Fitting a helical minibinder to the loops of a metal-binding protein

How does a helix grip a surface made largely of loops? The site on this target, a metal-binding protein, is rich in glycine, proline, cysteine and methionine. It offers exposed backbone, nonpolar patches and a few charges, and a binder must make up for the water it displaces from the polar groups. Every effect on binding described here, like every structure, comes from computation and not from experiment.

The target sequence is: MKNTKAIVLGMTLLLNSVAGYAADKFPMIMTYKSPTCGCCSEWIKHMEDNGFQVMAHDVQDMGKYKQKANLPYGTGSCHTSFVGGYAIEGHVPASDVVRLLTEKPDFRGITVPGMPMGSPGMEYGDQKDAYQTIAYKKDGSMSVFASH

The 90-residue starting binder is: MLEKLIEKLKKAFKEKDEKEFNKTIKEIFEELEKKLKNKKLGKEKKRNIEFAQYIADYLELLFYQYKNGGLKVDEKVFESAAERILKLVQ

Predicted structure:
Amino acid sequence: MKNTKAIVLGMTLLLNSVAGYAADKFPMIMTYKSPTCGCCSEWIKHMEDNGFQVMAHDVQDMGKYKQKANLPYGTGSCHTSFVGGYAIEGHVPASDVVRLLTEKPDFRGITVPGMPMGSPGMEYGDQKDAYQTIAYKKDGSMSVFASH
Amino acid sequence: MLEKLIEKLKKAFKEKDEKEFNKTIKEIFEELEKKLKNKKLGKEKKRNIEFAQYIADYLELLFYQYKNGGLKVDEKVFESAAERILKLVQ
Repeated sequence: MKNTKAIVLGMTLLLNSVAGYAADKFPMIMTYKSPTCGCCSEWIKHMEDNGFQVMAHDVQDMGKYKQKANLPYGTGSCHTSFVGGYAIEGHVPASDVVRLLTEKPDFRGITVPGMPMGSPGMEYGDQKDAYQTIAYKKDGSMSVFASH
Repeated sequence: MLEKLIEKLKKAFKEKDEKEFNKTIKEIFEELEKKLKNKKLGKEKKRNIEFAQYIADYLELLFYQYKNGGLKVDEKVFESAAERILKLVQ
């Protein structure tokens, strides 16, 4: 099957398109948040500015999605997302998500617990907290994925 | 009240004082739950207190890891997270 859809009237400089699949694109991020989470919206914008498509869902029961994400105790944040079979919890920098999807390590997901000042979507004034992105497996084992 | 509890928690963390840490974090959870029972809370304030509860869970995780030599814990990460609770519920 030919990948001819990327450039409809493109002459000799047809862009190399992948056949409607996201093989050269990241999968869509599915984000679950409470209806009143303004900082969640700022994180979504950060991800979109970095080339991700995000589908956001306002939900009443955040615990359901944190359970689906297999989050170890103490690793939760204000929103829970899923991409490429990984869970992404909280204000994770796009660079960490890109690294995750590129390296495809054997983790359940990554989390930035809490809402650290200066993490993506939490850039208020000059305040910047130290924070870590933590990788975890379904068995609850954890490691530092990145330090910020 | 909560500010004093956060300062006690930081000290207990640095000293690896499990008994004092566990007592203090329990008091912090109790204060956060008490604030949630205020029926006059707006939606944003309620959400912020719930976020503070997530951070309190994280502080327990960090203490366990710090005390037991698990995940490498930067003291500044703990301190920043603890101060976040105060900012959320002011």

The binder meets the target mainly through its third and fourth helices. Each candidate is compared with the parent sequence, the best design up to that point. Mutations are always in the binder.

The first candidate changes Leu36 to Phe and Lys45 to Gln, and is predicted to bind better. Neither position, on the second and third helices respectively, touches the target steadily before or after. The contacts do not explain the gain or show which mutation matters. Both enter the parent sequence.

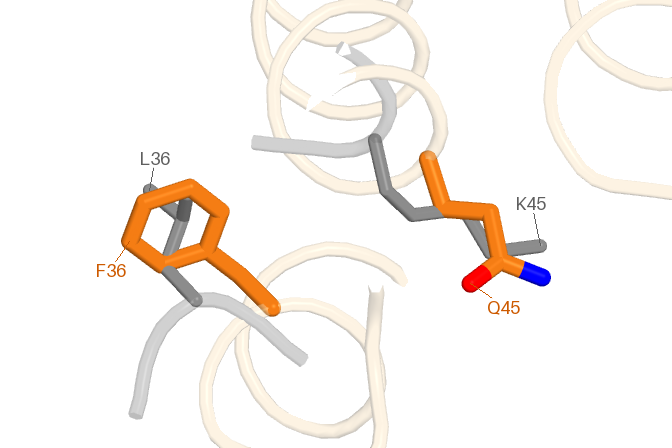
Leu36 to Phe and Lys45 to Gln, with old side chains gray and new ones orange; target residues, blue in the close-ups, are too distant to appear here. Throughout, dashed lines are the polar contacts of just the one model drawn; the text goes by what most predictions agree on, which may be fewer bonds.

Lys46 to Ser, on the third helix, is favored by the calculation and is carried forward. Neither side chain makes steady target contact, but binder Arg84 gains a hydrogen bond to the backbone of target Gly114 and packs against Met115 and Pro116. The benefit may therefore be indirect, through a change in how the binder sits.

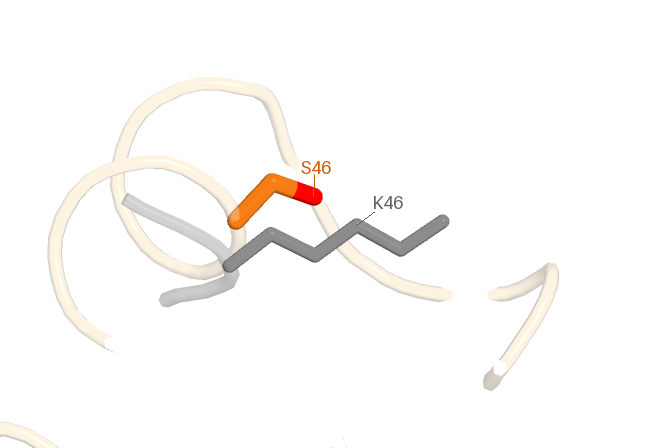
Lys46 to Ser, with no target residue near enough to draw.

Combining Leu61 to Phe with Val77 to His is predicted to destabilize the complex. On the third helix, Phe61 keeps leucine's contacts with target Gly74 and Met142 and adds Thr75. On the fourth, His77 only grazes target Ala130, against which valine packs. Binder Ile55, Asp57 and Tyr58 also lose contacts. Either mutation could be responsible, and neither is kept.

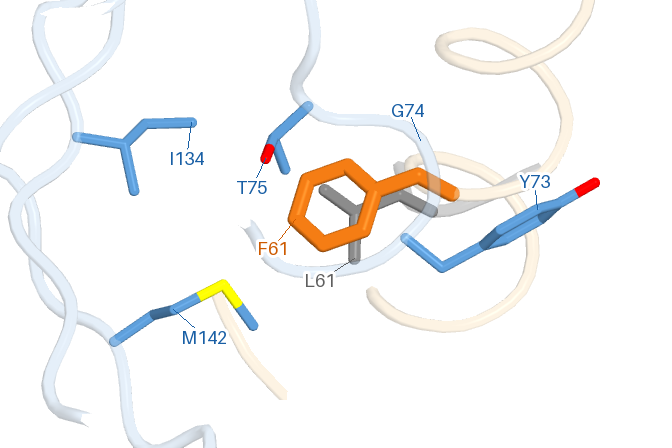
Leu61 to Phe beside target Gly74, Thr75 and Met142.

Val77 to Phe is predicted to be advantageous and joins the parent sequence. The ring trades valine's contact with target Ala130 for Pro116 and Asp129. Aromatic rings pack well against proline, which may explain the gain. Elsewhere, binder Arg47 adds packing against target Thr36, and Tyr58 against Gly74 and Ile134, although binder Arg84 leaves Pro116 and Lys87 loses a hydrogen bond to target Gln127.

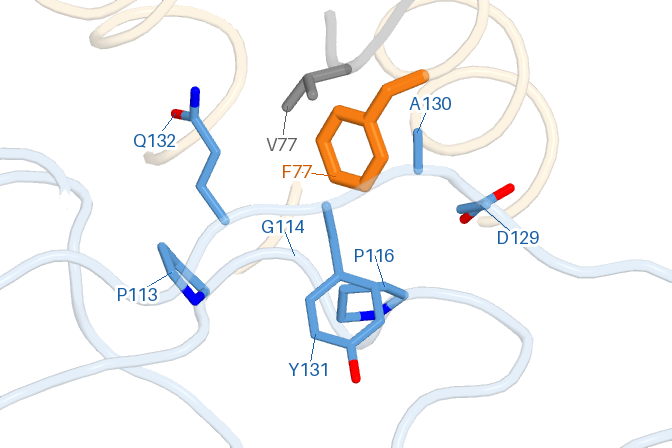
Val77 to Phe near target Pro116, Asp129 and Ala130.

Phe51 to Asn together with Phe77 to Tyr is strongly disfavored by the calculation. Phe51, on the third helix, covers the sulfur-bearing target residues Cys37, Cys78 and Met115. Asparagine stays against Met115 and hydrogen bonds to its backbone, but abandons the cysteines. Tyr77 moves from target Pro116 and Asp129 to Ala130, Tyr131 and Gln132. Lost nonpolar packing at either position could contribute, and the parent sequence stands.

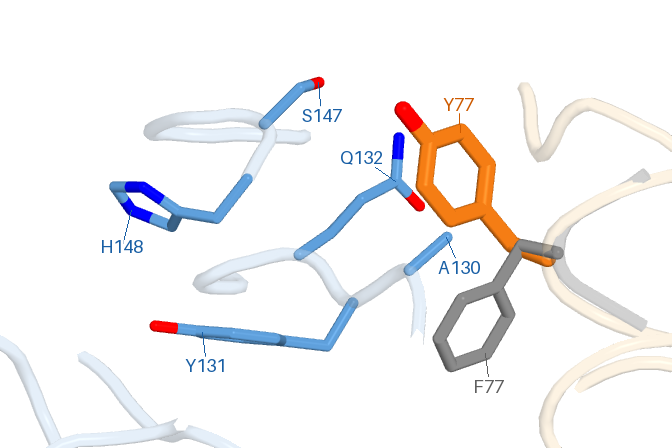
Phe77 to Tyr near target Ala130, Tyr131 and Gln132, with the old binder laid onto the new pose.

Gln65 to Lys is predicted to be neutral and is not adopted. Both side chains merely brush target Met142 from the third helix, so this peripheral position seems to accept a flexible polar residue, charged or not.

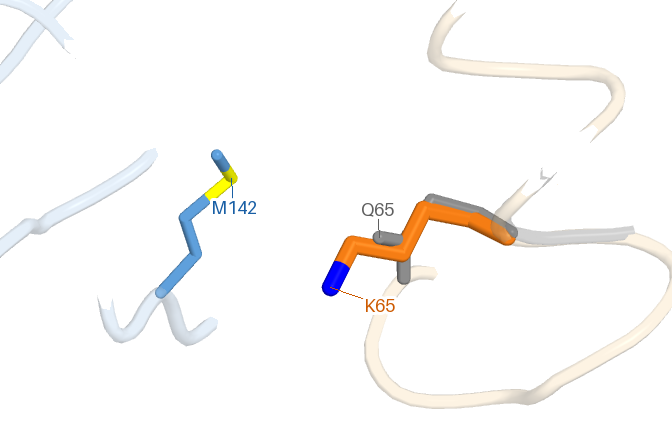
Gln65 to Lys next to target Met142.

Changing Tyr58 to Ala is predicted to be highly deleterious. From the third helix, the tyrosine spans target Gly74, Pro113, Gly114 and Ile134, while alanine reaches only Pro113. Binder Arg47 and Ile55 also lose packing, though Phe51 and Tyr54 gain some. Glycine leaves the backbone open to a flat ring, and a methyl group probably cannot cover that surface. Tyrosine stays.

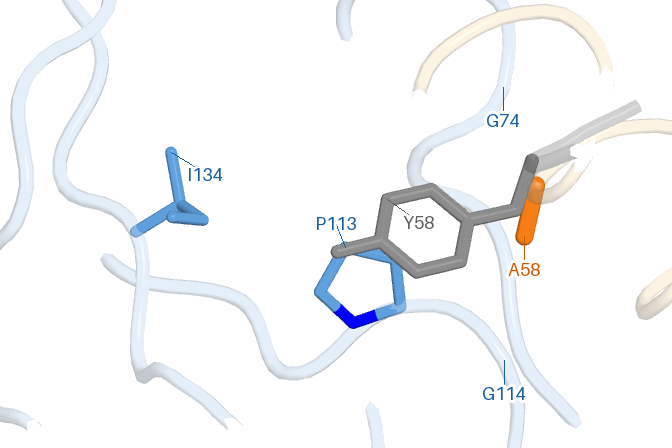
Tyr58 to Ala among target Gly74, Pro113, Gly114 and Ile134.

With Arg47 to His and Ser80 to Asn, the binder is predicted to bind worse. Arg47, on the third helix, hydrogen bonds to the backbone of target Thr36 and packs against Thr36 and Cys37; the shorter histidine retains only Cys37. On the fourth helix, Ser80 hydrogen bonds to target Asp129, which asparagine scarcely reaches. Binder Arg84 also releases target Met115. Polar contacts are lost at both mutated positions, so neither can be singled out, and the pair is dropped.

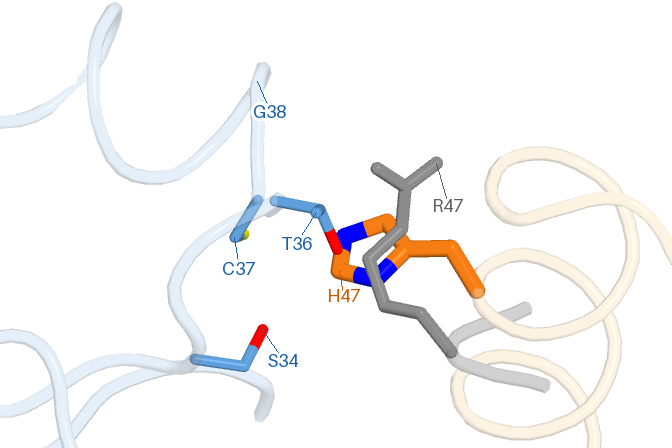
Arg47 to His beside target Thr36 and Cys37.

The calculation strongly disfavors Leu61 to Met, so leucine remains. Methionine touches the same target residues, Gly74 and Met142, and local contacts do not explain the size of the effect. Farther away, binder Arg47 loses packing against target Thr36 and Cys37, and Phe51 against Cys37, while Leu71 and Phe77 gain contacts. Leucine's branched shape may seat the helix better, which would also fit the earlier result involving Phe61.

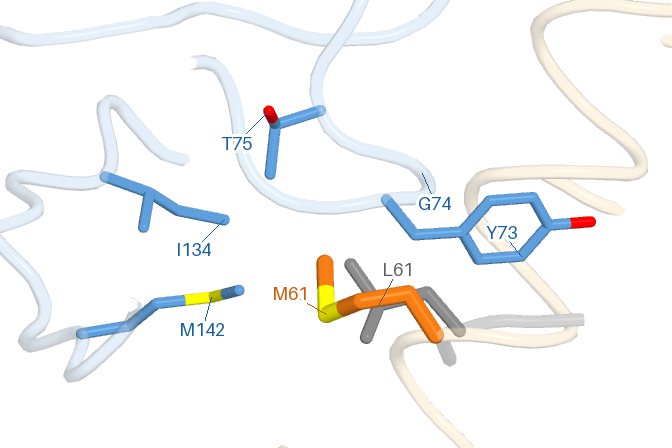
Leu61 to Met near target Gly74 and Met142.

Ile55 to Ser, paired with Phe77 to Val, is predicted to be damaging and is set aside. On the third helix, serine replaces isoleucine's packing against target Gly114 with a hydrogen bond to its backbone. Val77 lies against target Ala130, Tyr131 and Gln132 instead of Pro116 and Asp129, and binder Arg47 loses its hold on Thr36 and Cys37. Because valine alone has already compared poorly with phenylalanine, the reversion probably contributes; serine's own effect is unknown.

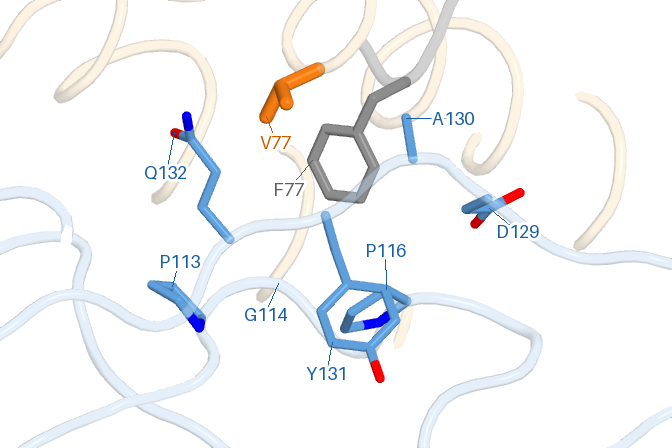
Phe77 to Val near target Pro116, Asp129, Ala130, Tyr131 and Gln132.

Tyr58 to Thr is predicted to destabilize the complex greatly and is discarded. The calculation cannot place this candidate reliably, so its contacts are unknown. Like alanine, threonine is probably too short to bridge target Gly74, Pro113, Gly114 and Ile134.

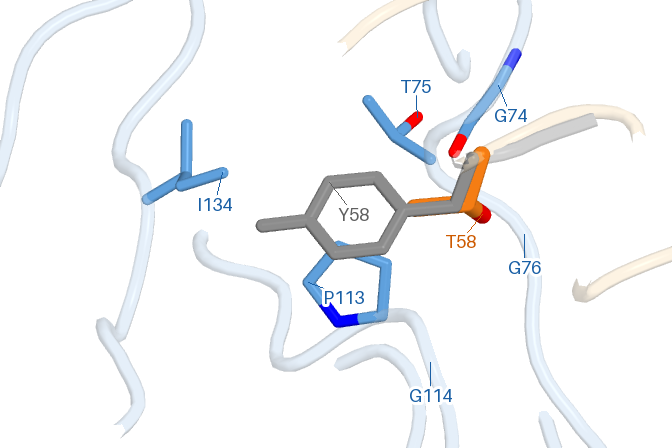
Tyr58 to Thr, laid onto the parent pose near target Gly74, Pro113, Gly114 and Ile134.

For Arg84 to Glu, the prediction is much worse binding, and arginine is retained. From the fourth helix, Arg84 hydrogen bonds to the backbone of target Gly114 and Met115, packs against Met115 and Met117, and forms a salt bridge with Asp129. No trustworthy pose emerges for glutamate, but it cannot donate hydrogen bonds to backbone carbonyls and would presumably repel Asp129.

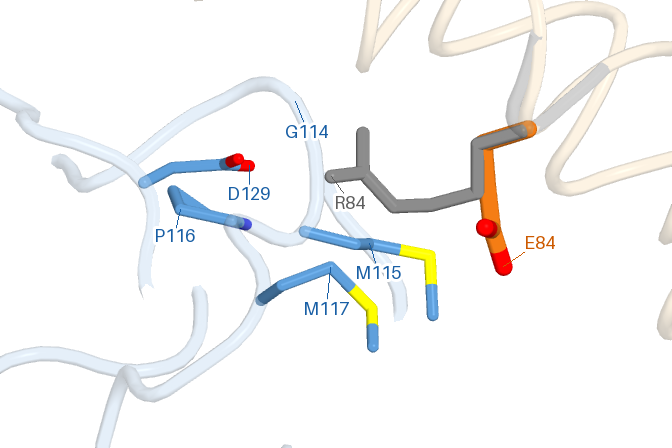
Arg84 to Glu, laid onto the parent pose beside target Gly114, Met115, Met117 and Asp129.

Gln65 to Trp is predicted to be very damaging and is not kept. Tryptophan packs against target Met142, which glutamine hardly reaches, but binder Tyr58 loses Gly74 and Ile134, and Arg47 loses its hydrogen bond to Thr36. Since lysine is tolerated here, the rigid bulk of the indole may be displacing more valuable contacts.

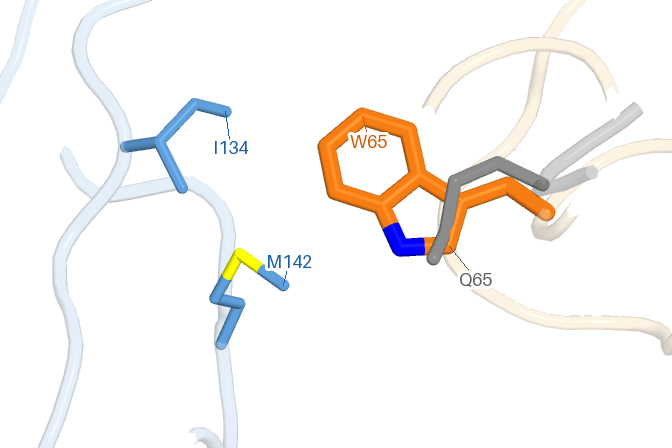
Gln65 to Trp near target Ile134 and Met142.

The candidate carrying Phe51 to Tyr and Asp57 to Ser is disfavored by the calculation. Tyr51 keeps target Cys78 and Met115 but exchanges Cys37 for Cys39. Ser57, also on the third helix, still touches target Tyr73 but lacks aspartate's hydrogen bond to it. That lost bond or the added hydroxyl among the cysteines could be the cost. The parent sequence is unchanged.

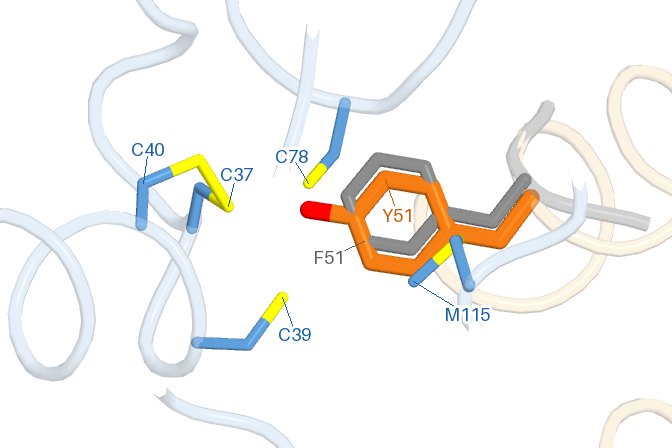
Phe51 to Tyr among target Cys37, Cys39, Cys78 and Met115.

Replacing Tyr54 with Gln is predicted to be severely deleterious, so tyrosine stays. Its ring extends from the third helix against target Lys66, Gly76 and Ser77. The glutamine candidate has no dependable pose, but a flexible amide plausibly lacks the broad face needed to cover this patch.

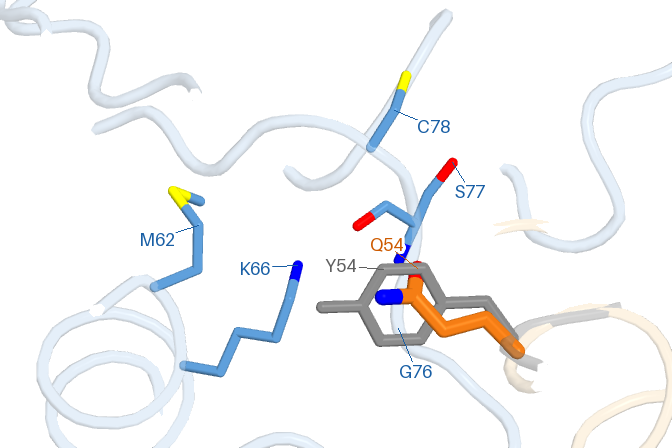
Tyr54 to Gln, laid onto the parent pose near target Lys66, Gly76 and Ser77.

Tyr54 to His with Glu60 to Lys is predicted to bind far worse, again with an uncertain pose, and is rejected. Histidine offers a smaller, more polar ring to target Lys66, Gly76 and Ser77. Glu60, on the same helix, packs against and hydrogen bonds to target Tyr73, and lysine cannot act as an acceptor in its place. The two effects cannot be separated.

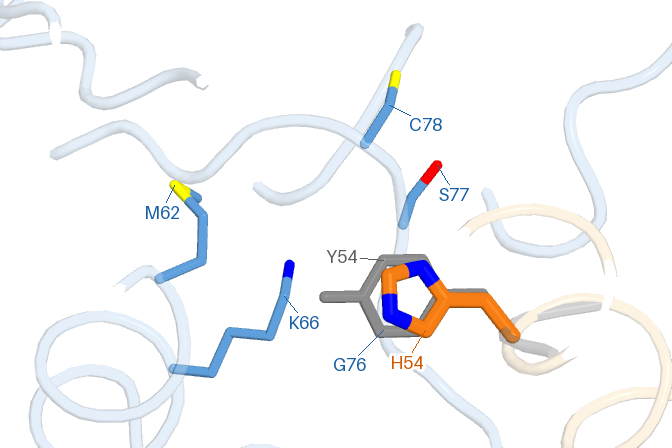
Tyr54 to His, laid onto the parent pose near target Lys66, Gly76 and Ser77.

Arg47 to Glu is strongly disfavored by the calculation and is not adopted. Glutamate still packs against target Thr36 and Cys37, and it exchanges arginine's bond to the Thr36 backbone for hydrogen bonds to Ser34, Thr36 and the Cys37 backbone. Yet binder Phe51 loses target Cys37, Tyr58 loses Gly114, and Arg84 loses packing against Met115. Shorter than arginine, as histidine is, glutamate may make its bonds at the expense of the wider fit.

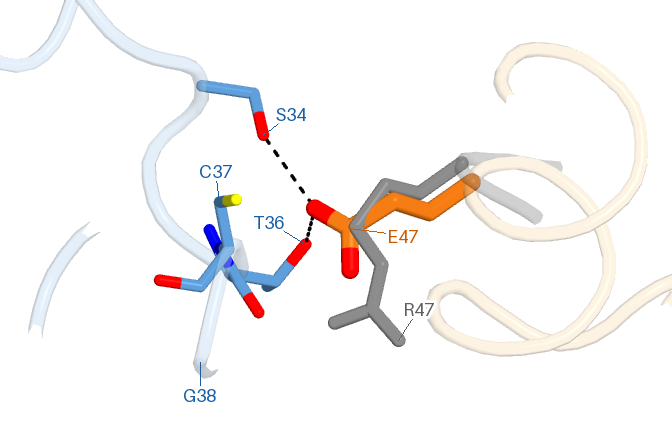
Arg47 to Glu beside target Ser34, Thr36 and Cys37.

The best design carries Leu36 to Phe, Lys45 to Gln, Lys46 to Ser and Val77 to Phe. It has a confidently modelled interface and is predicted to bind far better than the starting binder.

Its sequence is: MLEKLIEKLKKAFKEKDEKEFNKTIKEIFEELEKKFKNKKLGKEQSRNIEFAQYIADYLELLFYQYKNGGLKVDEKFFESAAERILKLVQ

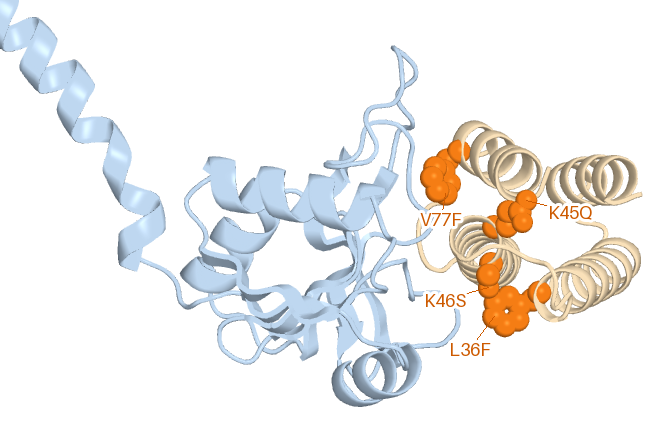
The final complex, with the target pale blue, the binder pale orange and side chains that differ from the start as orange spheres.

Against this target, the predictions favor broad aromatic side chains over the loops: binder Tyr54 against target Lys66, Gly76 and Ser77, Tyr58 across Gly74, Pro113, Gly114 and Ile134, and Phe77 on Pro116. They favor branched, nonpolar Leu61 beside target Met142, and long, positive arginines at binder positions 47 and 84, reaching backbone at target Thr36 and at Gly114 and Met115, with Arg84 also pairing with Asp129. The evidence for keeping binder Phe51 over the cysteines, Ile55 on Gly114, Asp57 and Glu60 at Tyr73, and Ser80 at Asp129 is weaker, because these change only in pairs.

The predictions argue against small residues at binder position 58, losing the tyrosine at 54, glutamate at 47 or 84, methionine at 61 and tryptophan at 65. They favor preserving the fit of the whole interface over adding a local contact that disturbs it.